The target was a stress-response A/B barrel domain-containing protein from Dictyostelium.

Target sequence: MEESSNKSLEHIVFFMLKPFENDEMETIKKIIYEISLINGVVYCFFEKNLSERSKGYNYFLRIGLESENDLLVYQTHNSHTKLKKFLKNYEIDILILDFYIPKIYKHHPSTQNSKINKLVL

Starting nanobody, numbered sequentially along the chain: QVQLVESGGGLVQAGGSLRLSCAASGSIISKHRMGWYRQAPGKQRELVAAIYANDLTIYADSVKGRFTISRDNAKNTVYLQMNSLKPGDTAVYYCNLKERSRDSIKKYWGQGTQVTVSS

Backbone model:
């Protein structure tokens, strides 16, 4: 992989999940907040898929990362392990996407988009 | 016909301990999510602790480090060990079972057991 000052990594997981309730969603929100505090995580979203063309993938996790090394840091972090173990109780299937985007499109916590990150949960 | 029967509640002084039990019949608890909830007068029922089939445990922030959820699969019973009790822990405690399928959740509740913590 080539590191570039103009590119950062996106990590997306599409989930096919069994249904869950509000207190279970609150648990997810707390874990998502913890993940958003990991060094190298620019943003972290866990949201319902609004498309009727979802093929049953009803939720997704989207994580903006500053670099590929930050994916490894995230994947070994206790908050990631907790989220994975929690969601495994509901998991029917997953699909994972990792790809690079230009850094000029990545929002920062101190921008208007960082407020959107905090409101999505 | 799932039934959940709580026991072990009572009156205890602040700083004390209690152990709640929830005996289940009509469902194998090791296959499902079990939880303890509590409700104080005039307040909404809130999650206290949960244990999942894969042994993951979840706690409310207000009880972390003081309460421990566990289960005994041979007795089909879930427990809540409550240490360092505070007057704010006073509530009716309810056992909950969630049986989850691809498309639905079946929920069962016990009748509740009163815990009263005096200062």
């Amino acid at each position: 992989m080539e590191e570039s000052s103009n590119k950062s990594l996106e990590h997306i997981v599409f989930f096919m999940l069994k249904p869950f309730e509000n207190d279970e969603m609150e648990t997810i929100k707390k874990i998502i907040y913890e993940i958003s505090l990991i060094n190298g995580v620019v943003y972290c979203f866990f949201e319902k898929n609004l498309s009727e063309r979802s093929k049953g993938y009803n939720y997704f996790l989207r994580i903006g990362l500053e670099s590929e090394n930050d994916l490894l840091v995230y994947q070994t972090h206790n908050s990631h392990t907790k989220l994975k173990k929690f969601l495994k109780n509901y998991e029917i299937d997953i699909l994972i996407l990792d790809f690079y985007i230009p850094k000029i499109y990545k929002h920062h916590p101190s921008t208007q988009n960082s407020k959107i990150n905090k409101l999505v949960l | 016909q799932v039934q959940l029967v709580e026991s072990g509640g009572g009156l205890v002084q602040a700083g004390g301990s209690l152990r709640l039990s929830c005996a289940a019949s009509g469902s194998i608890i090791s296959k499902h999510r079990m939880g303890w909830y509590r409700q104080a007068p005039g307040k909404q029922r809130e999650l206290v602790a949960a244990i999942y089939a894969n042994d993951l445990t979840i706690y409310a922030d207000s009880v972390k480090g003081r309460f421990t959820i566990s289960r005994d699969n041979a007795k089909n019973t879930v427990y809540l060990q409550m240490n360092s009790l505070k007057p704010g822990d006073t509530a009716v405690y309810y056992c909950n079972l969630k049986e989850r399928s691809r498309d639905s959740i079946k929920k069962y509740w016990g009748q509740g057991t009163q815990v009263t913590v005096s200062s």

All structures were predicted, and the binding outcomes were computed from their interfaces rather than measured.

## Mutant 1: positions 58 and 100

Editing the nanobody from I to V at position 58 and R to K at position 100 left predicted affinity about the same. In CDR2, V58 still touched target T27 but no longer reached F86. In CDR3, K100 hydrogen-bonded to target Y90 but lost arginine's contacts with K18, P19 and E24, suggesting that the E24 salt bridge was dispensable here. The starting design remained the template.

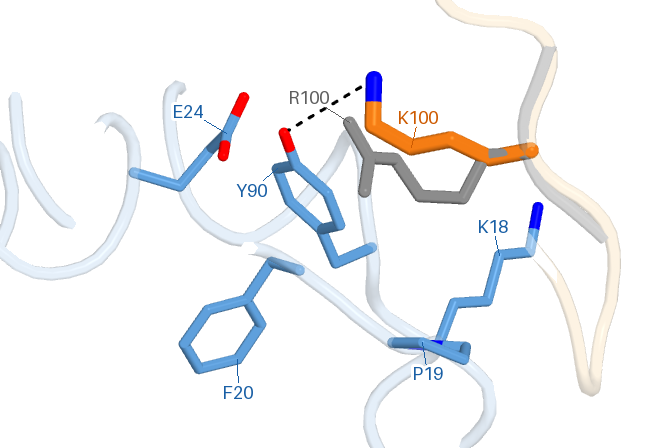
R to K at position 100, with the old side chain gray, the new one orange, and target residues including E24 and Y90 blue. These views use one predicted model apiece and draw its polar contacts as dashes; the text goes by what most predictions agree on, which may be fewer bonds.

## Mutant 2: positions 58, 102, 103 and 105

Together, I to Y at position 58, R to M at 102, D to F at 103 and I to L at 105 were predicted to weaken binding greatly. The template's I58 lay against target T27 and F86, where tyrosine may have been too bulky, but no reliable complex emerged to show this.

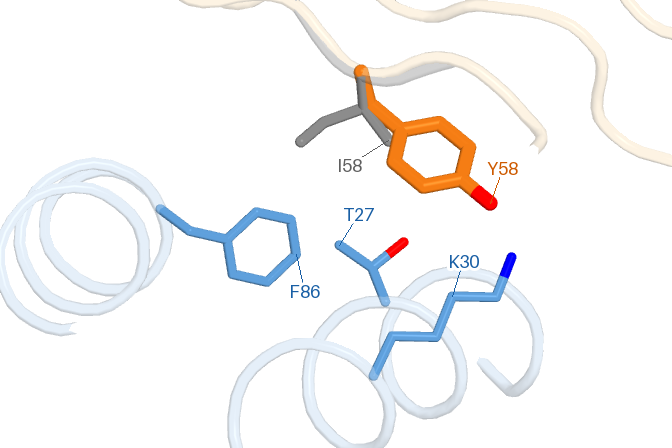
I to Y at position 58, overlaid on the template's pose near target T27, K30 and F86.

## Mutant 3: positions 102 to 105

Predicted affinity decreased sharply with R to Y at position 102, D to E at 103, S to G at 104 and I to V at 105. In the template, R102 rested on target I92, and I105 on target P19, F20 and E21. The mutant's placement was uncertain, though a shorter valine and a flexible glycine could have loosened this packing.

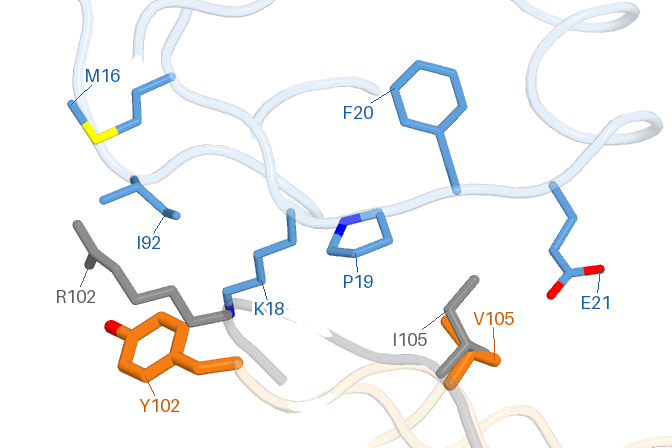
R to Y at position 102 and I to V at 105, near target P19, F20, E21 and I92.

## Mutant 4: positions 98 and 103

The edits K to H at position 98 and D to Y at 103 were expected to reduce affinity greatly. Binder K98 had formed salt bridges with target E21, D23 and E24. Histidine, shorter and mostly neutral, probably served this acidic cluster poorly, although its contacts could not be assigned.

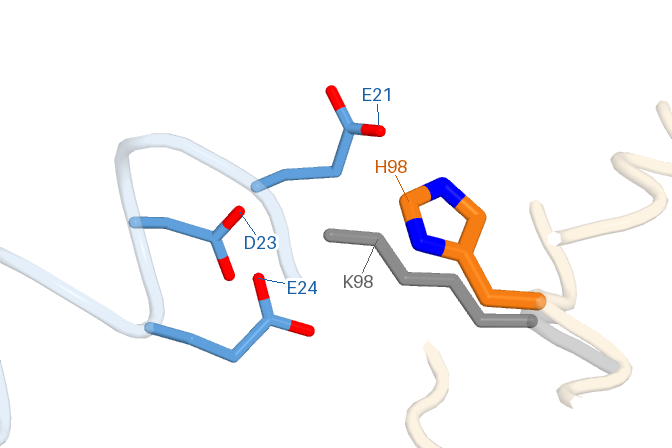
K to H at position 98, beside target E21, D23 and E24.

## Mutant 5: positions 58 and 100

Combining I to V at position 58 with R to T at 100 was predicted to strengthen binding greatly. T100 packed against target K18, P19 and Y90. As in mutant 1, V58 lost target F86, framework L47 reached target D23, and binder Y52 lost its hydrogen bond to target Y90.

The two mutants differed only at position 100, so threonine accounted for the gap between them. A compact, neutral residue plausibly suited the surroundings of target K18 better than a long, positive one. This mutant became the template.

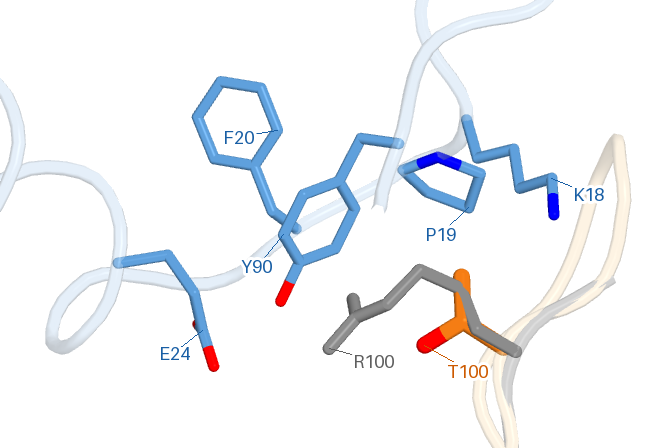
R to T at position 100, near target K18, P19, E24 and Y90.

## Mutant 6: positions 59 and 102

With Y to W at position 59 and R to F at 102, predicted affinity decreased steeply. Binder Y59 had only grazed target K30, while R102 had lain against target I92. The new rings could not be placed reliably, leaving the cause unresolved.

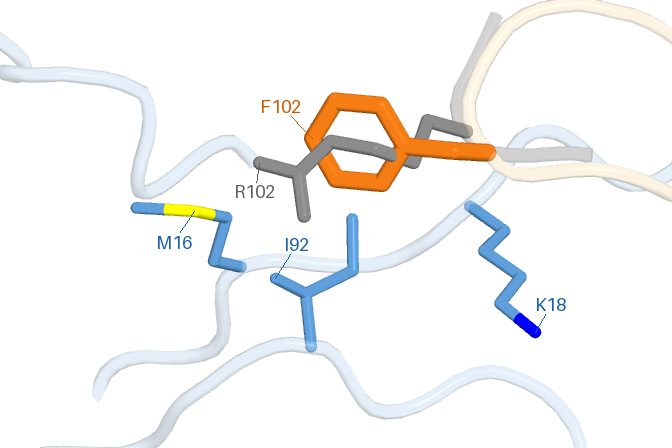
R to F at position 102, overlaid on the template's pose near target M16, K18 and I92.

## Mutant 7: positions 52 and 54

Changing Y to K at position 52 and N to S at 54 was predicted to weaken binding severely. Y52 had covered target F86, N89 and Y90, and N54 had hydrogen-bonded to target N89 and the K85 backbone. No dependable pose resulted, perhaps because CDR2 lost its hold on this helix.

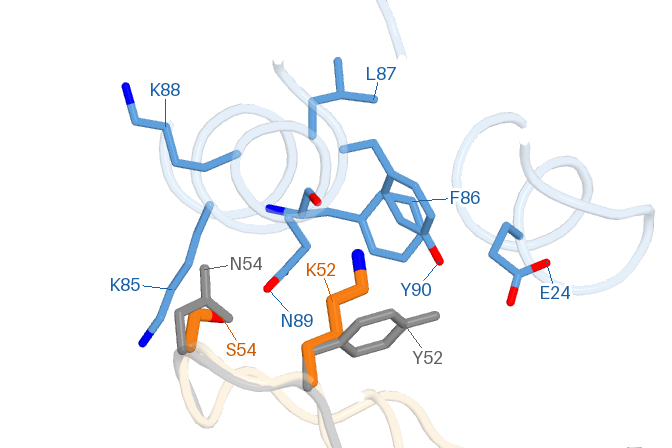
Y to K at position 52 and N to S at 54, overlaid on the template's pose near target K85, F86, N89 and Y90.

## Mutant 8: positions 53 and 101

Predicted affinity held steady after A to S at position 53 and S to R at 101. Both sites stayed peripheral, the first near target N89 and the second near target K18 and P19. Binder T100 lost its packing against P19 without evident cost. Neither edit was kept.

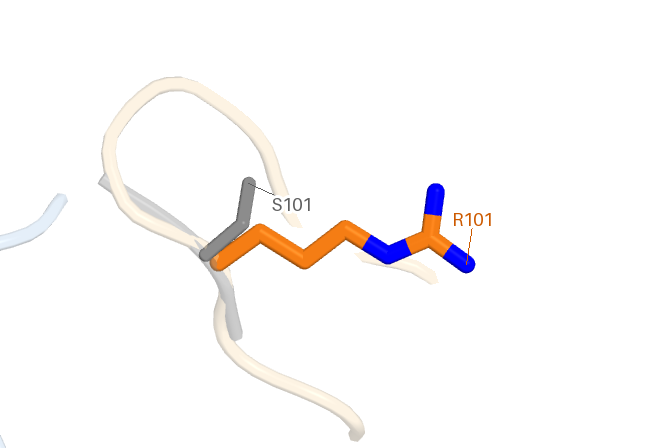
S to R at position 101, with no target residue close enough to draw.

## Mutant 9: positions 52, 53, 55 and 105

The edits Y to V at position 52, A to Y at 53, D to E at 55 and I to V at 105 were expected to reduce affinity sharply. The pose was uncertain. The smaller valines may have failed to replace Y52 against target F86 and Y90, or I105 against the target's P19 to E21 loop.

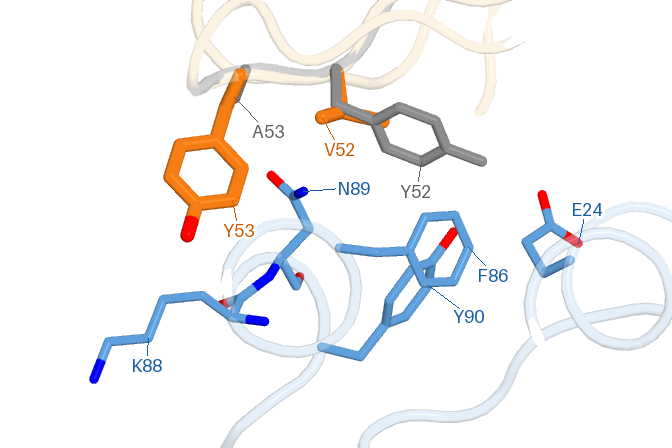
Y to V at position 52 and A to Y at 53, overlaid on the template's pose near target F86, N89 and Y90.

## Mutant 10: positions 98 and 102

Predicted affinity decreased with K to R at position 98 and R to Q at 102. The template's K98 formed salt bridges with target E21 and E24, whereas R98 paired with D23 and E24. Q102 still met target I92. CDR2 gained contacts, but binder Y37 and K107 lost packing against target D23 and E21, respectively. Either the bulkier arginine or the charge lost at 102 could have been responsible.

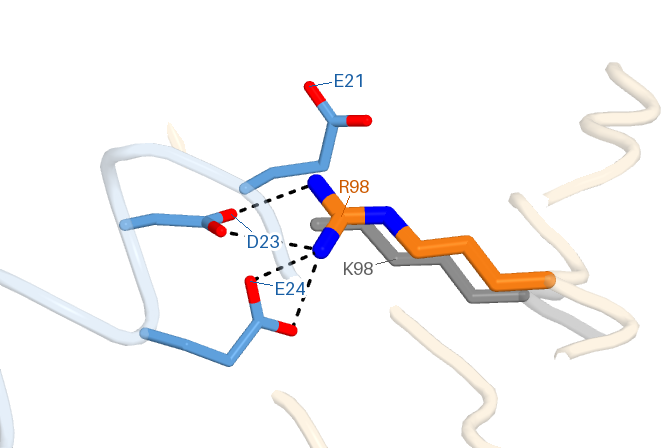
K to R at position 98, beside target E21, D23 and E24.

## Mutant 11: positions 59 and 100

Little change in binding was predicted for Y to D at position 59 with T to I at 100. D59 lost a marginal contact with target K30, and I100 packed against target K18 and Y90 without P19. This suggested that a neutral, branched side chain mattered more than threonine's hydroxyl. The template was unchanged.

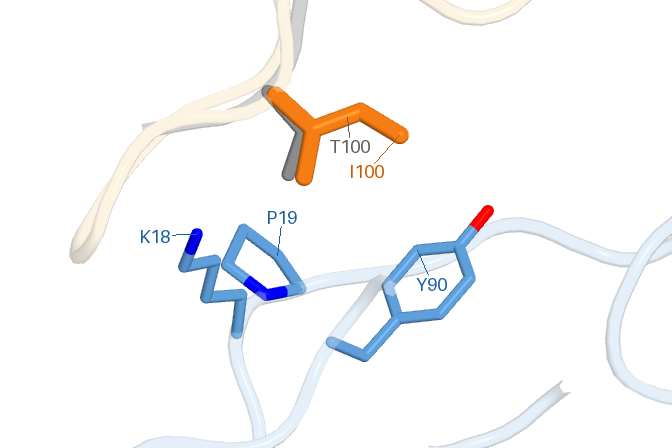
T to I at position 100, near target K18, P19 and Y90.

## Mutant 12: positions 58 and 105

Pairing V to A at position 58 with I to Y at 105 was predicted to weaken binding greatly. A58 scarcely reached target T27, while Y105 gained a hydrogen bond to target E21 but lost F20. Target D23 switched its hydrogen bonding from binder Y37 to Y52, which left target N89. The new polar contacts apparently did not offset the lost packing.

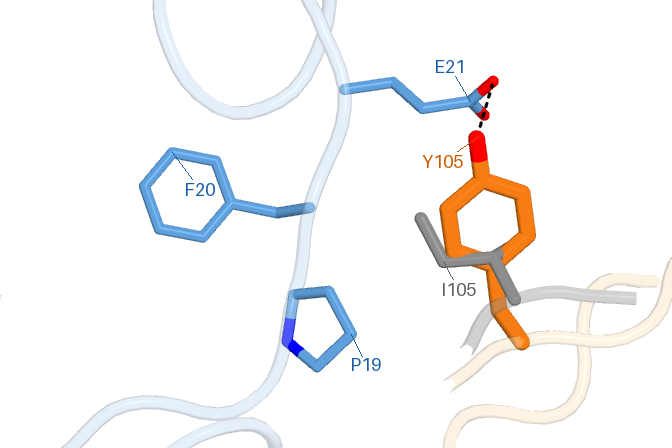
I to Y at position 105, beside target P19, F20 and E21.

## Mutant 13: positions 53 and 107

The edits A to N at position 53 and K to N at 107 were expected to leave affinity much the same. N53 remained at the fringe of target N89. N107 replaced a salt bridge and packing against target E21 with a hydrogen bond, implying that charge was optional here. The edits were not carried forward.

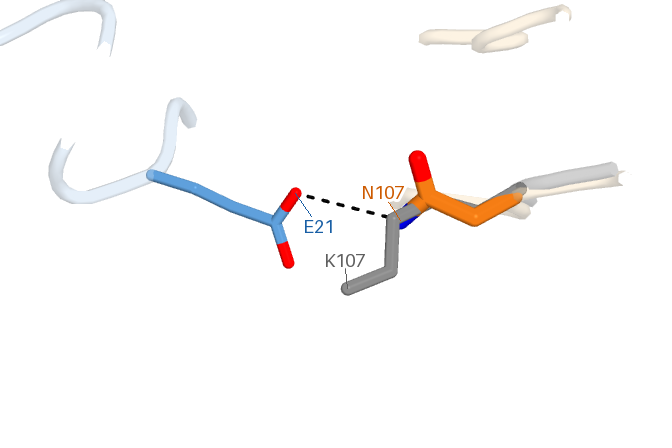
K to N at position 107, beside target E21.

## Mutant 14: positions 33, 101, 102 and 105

After R to Y at position 33, S to W at 101, R to I at 102 and I to Y at 105, predicted affinity decreased sharply. The edits removed the CDR1 charge that paired with target E24 and reshaped CDR3 where it met target F20 and I92. Without a reliable complex, their effects could not be separated.

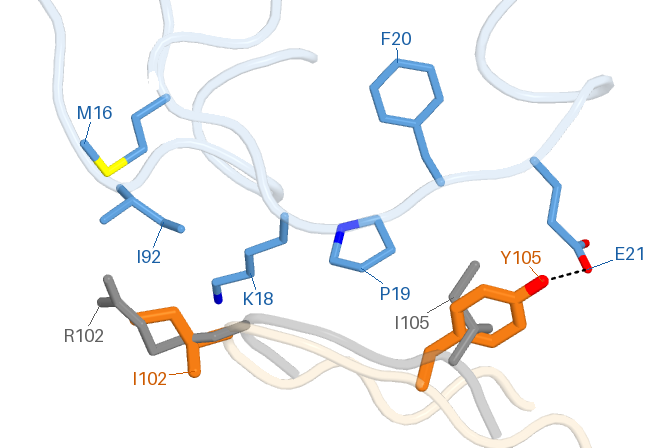
R to I at position 102 and I to Y at 105, near target P19, F20, E21 and I92.

## Mutant 15: positions 52, 54, 100 and 105

Changing Y to N at position 52, N to K at 54, T to E at 100 and I to W at 105 was expected to reduce affinity greatly. The new contacts were uncertain. Possible causes included losing the ring against target F86 and Y90, placing lysine beside target K85, and crowding the target loop around F20.

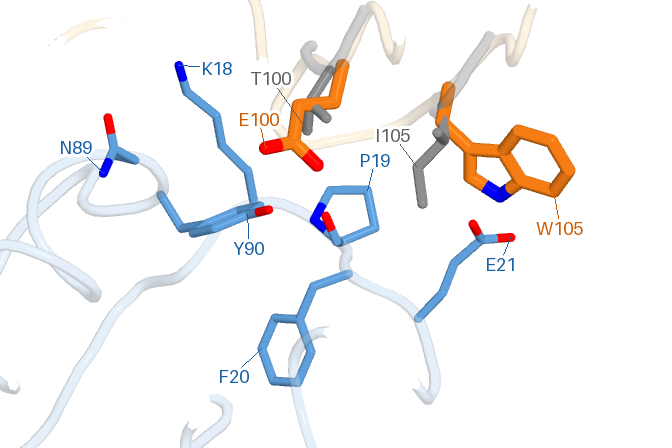
T to E at position 100 and I to W at 105, overlaid on the template's pose near target K18, P19, F20 and Y90.

## Mutant 16: positions 28, 56, 103 and 107

Together, I to D at position 28, L to F at 56, D to Y at 103 and K to N at 107 were expected to enhance affinity. F56 kept leucine's contacts with target K85 and F86 and extended to K82. Nearby, binder Y52 gained packing and a hydrogen bond with target E24, and binder N54 added a backbone hydrogen bond to target N89.

D28 made no steady contact, Y103 only brushed target P19, and N107 again hydrogen-bonded to target E21. The broader side chain at 56 was thus a plausible contributor, though it was not tested alone. This mutant became the template.

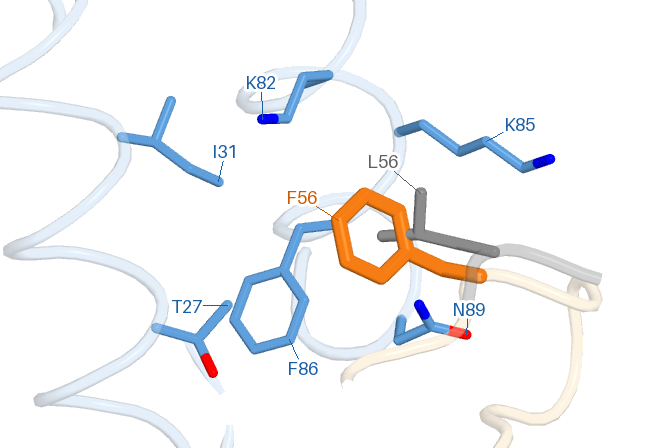
L to F at position 56, near target K82, K85 and F86.

## Mutant 17: positions 55 and 56

Predicted affinity decreased greatly with D to F at position 55 and F to L at 56. L56 no longer reached target K82, and the contacts just gained by binder Y52 and N54 disappeared, although binder K98 regained a salt bridge to target D23. This fitted a role for F56, but removing the negative D55 near target K85 may also have mattered.

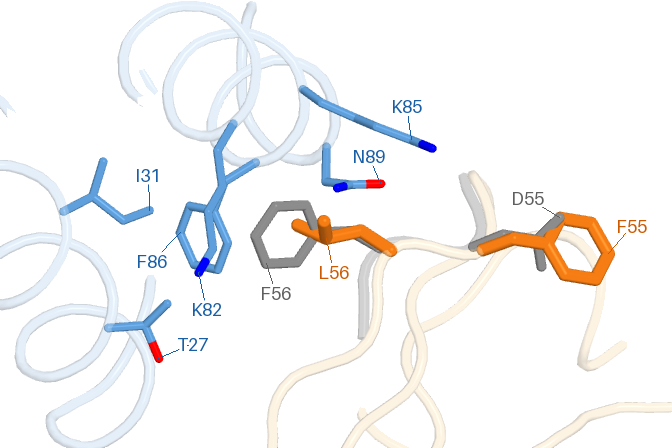
D to F at position 55 and F to L at 56, near target K82, K85 and F86.

## Final design and target preferences

Mutant 16 was the best design, with much higher predicted affinity than the start. It carried V58 and T100 from mutant 5, plus D28, F56, Y103 and N107.

Final sequence: QVQLVESGGGLVQAGGSLRLSCAASGSDISKHRMGWYRQAPGKQRELVAAIYANDFTVYADSVKGRFTISRDNAKNTVYLQMNSLKPGDTAVYYCNLKETSRYSIKNYWGQGTQVTVSS

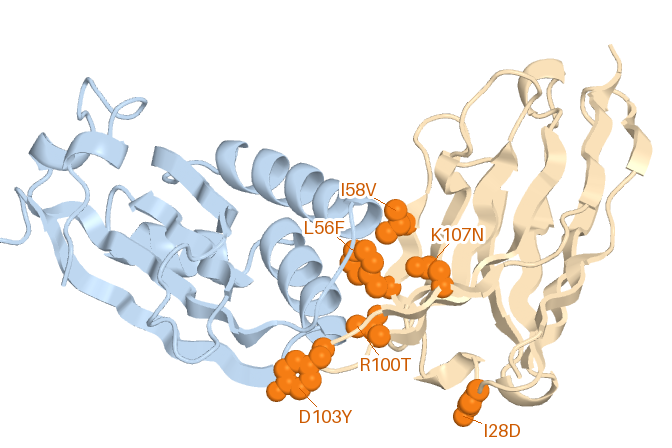
The final complex, with the target pale blue, the binder pale orange and side chains that differ from the start as orange spheres.

The predictions favored a binder that met the target's acidic E21, D23 and E24 with positive R33 and K98, supported by hydrogen bonds from Y37 and N107, while binder D61 paired with target K30. Along the target's K82 to Y90 helix, they favored aromatic residues at binder positions 52 and 56, with a hydrogen-bonding asparagine at 54. In CDR3, they favored neutral, branched threonine or isoleucine at 100, with I105 retained against the target's P19 to E21 loop and R102 against target I92.

Binder positions 53, 59, 101 and 107 tolerated some edits. Every mutant that altered R33, Y52, N54, K98, R102 or I105, or put alanine or tyrosine at 58, had lower predicted affinity. Those edits always came with others, so the predictions argued for avoiding them without establishing the cost of any one.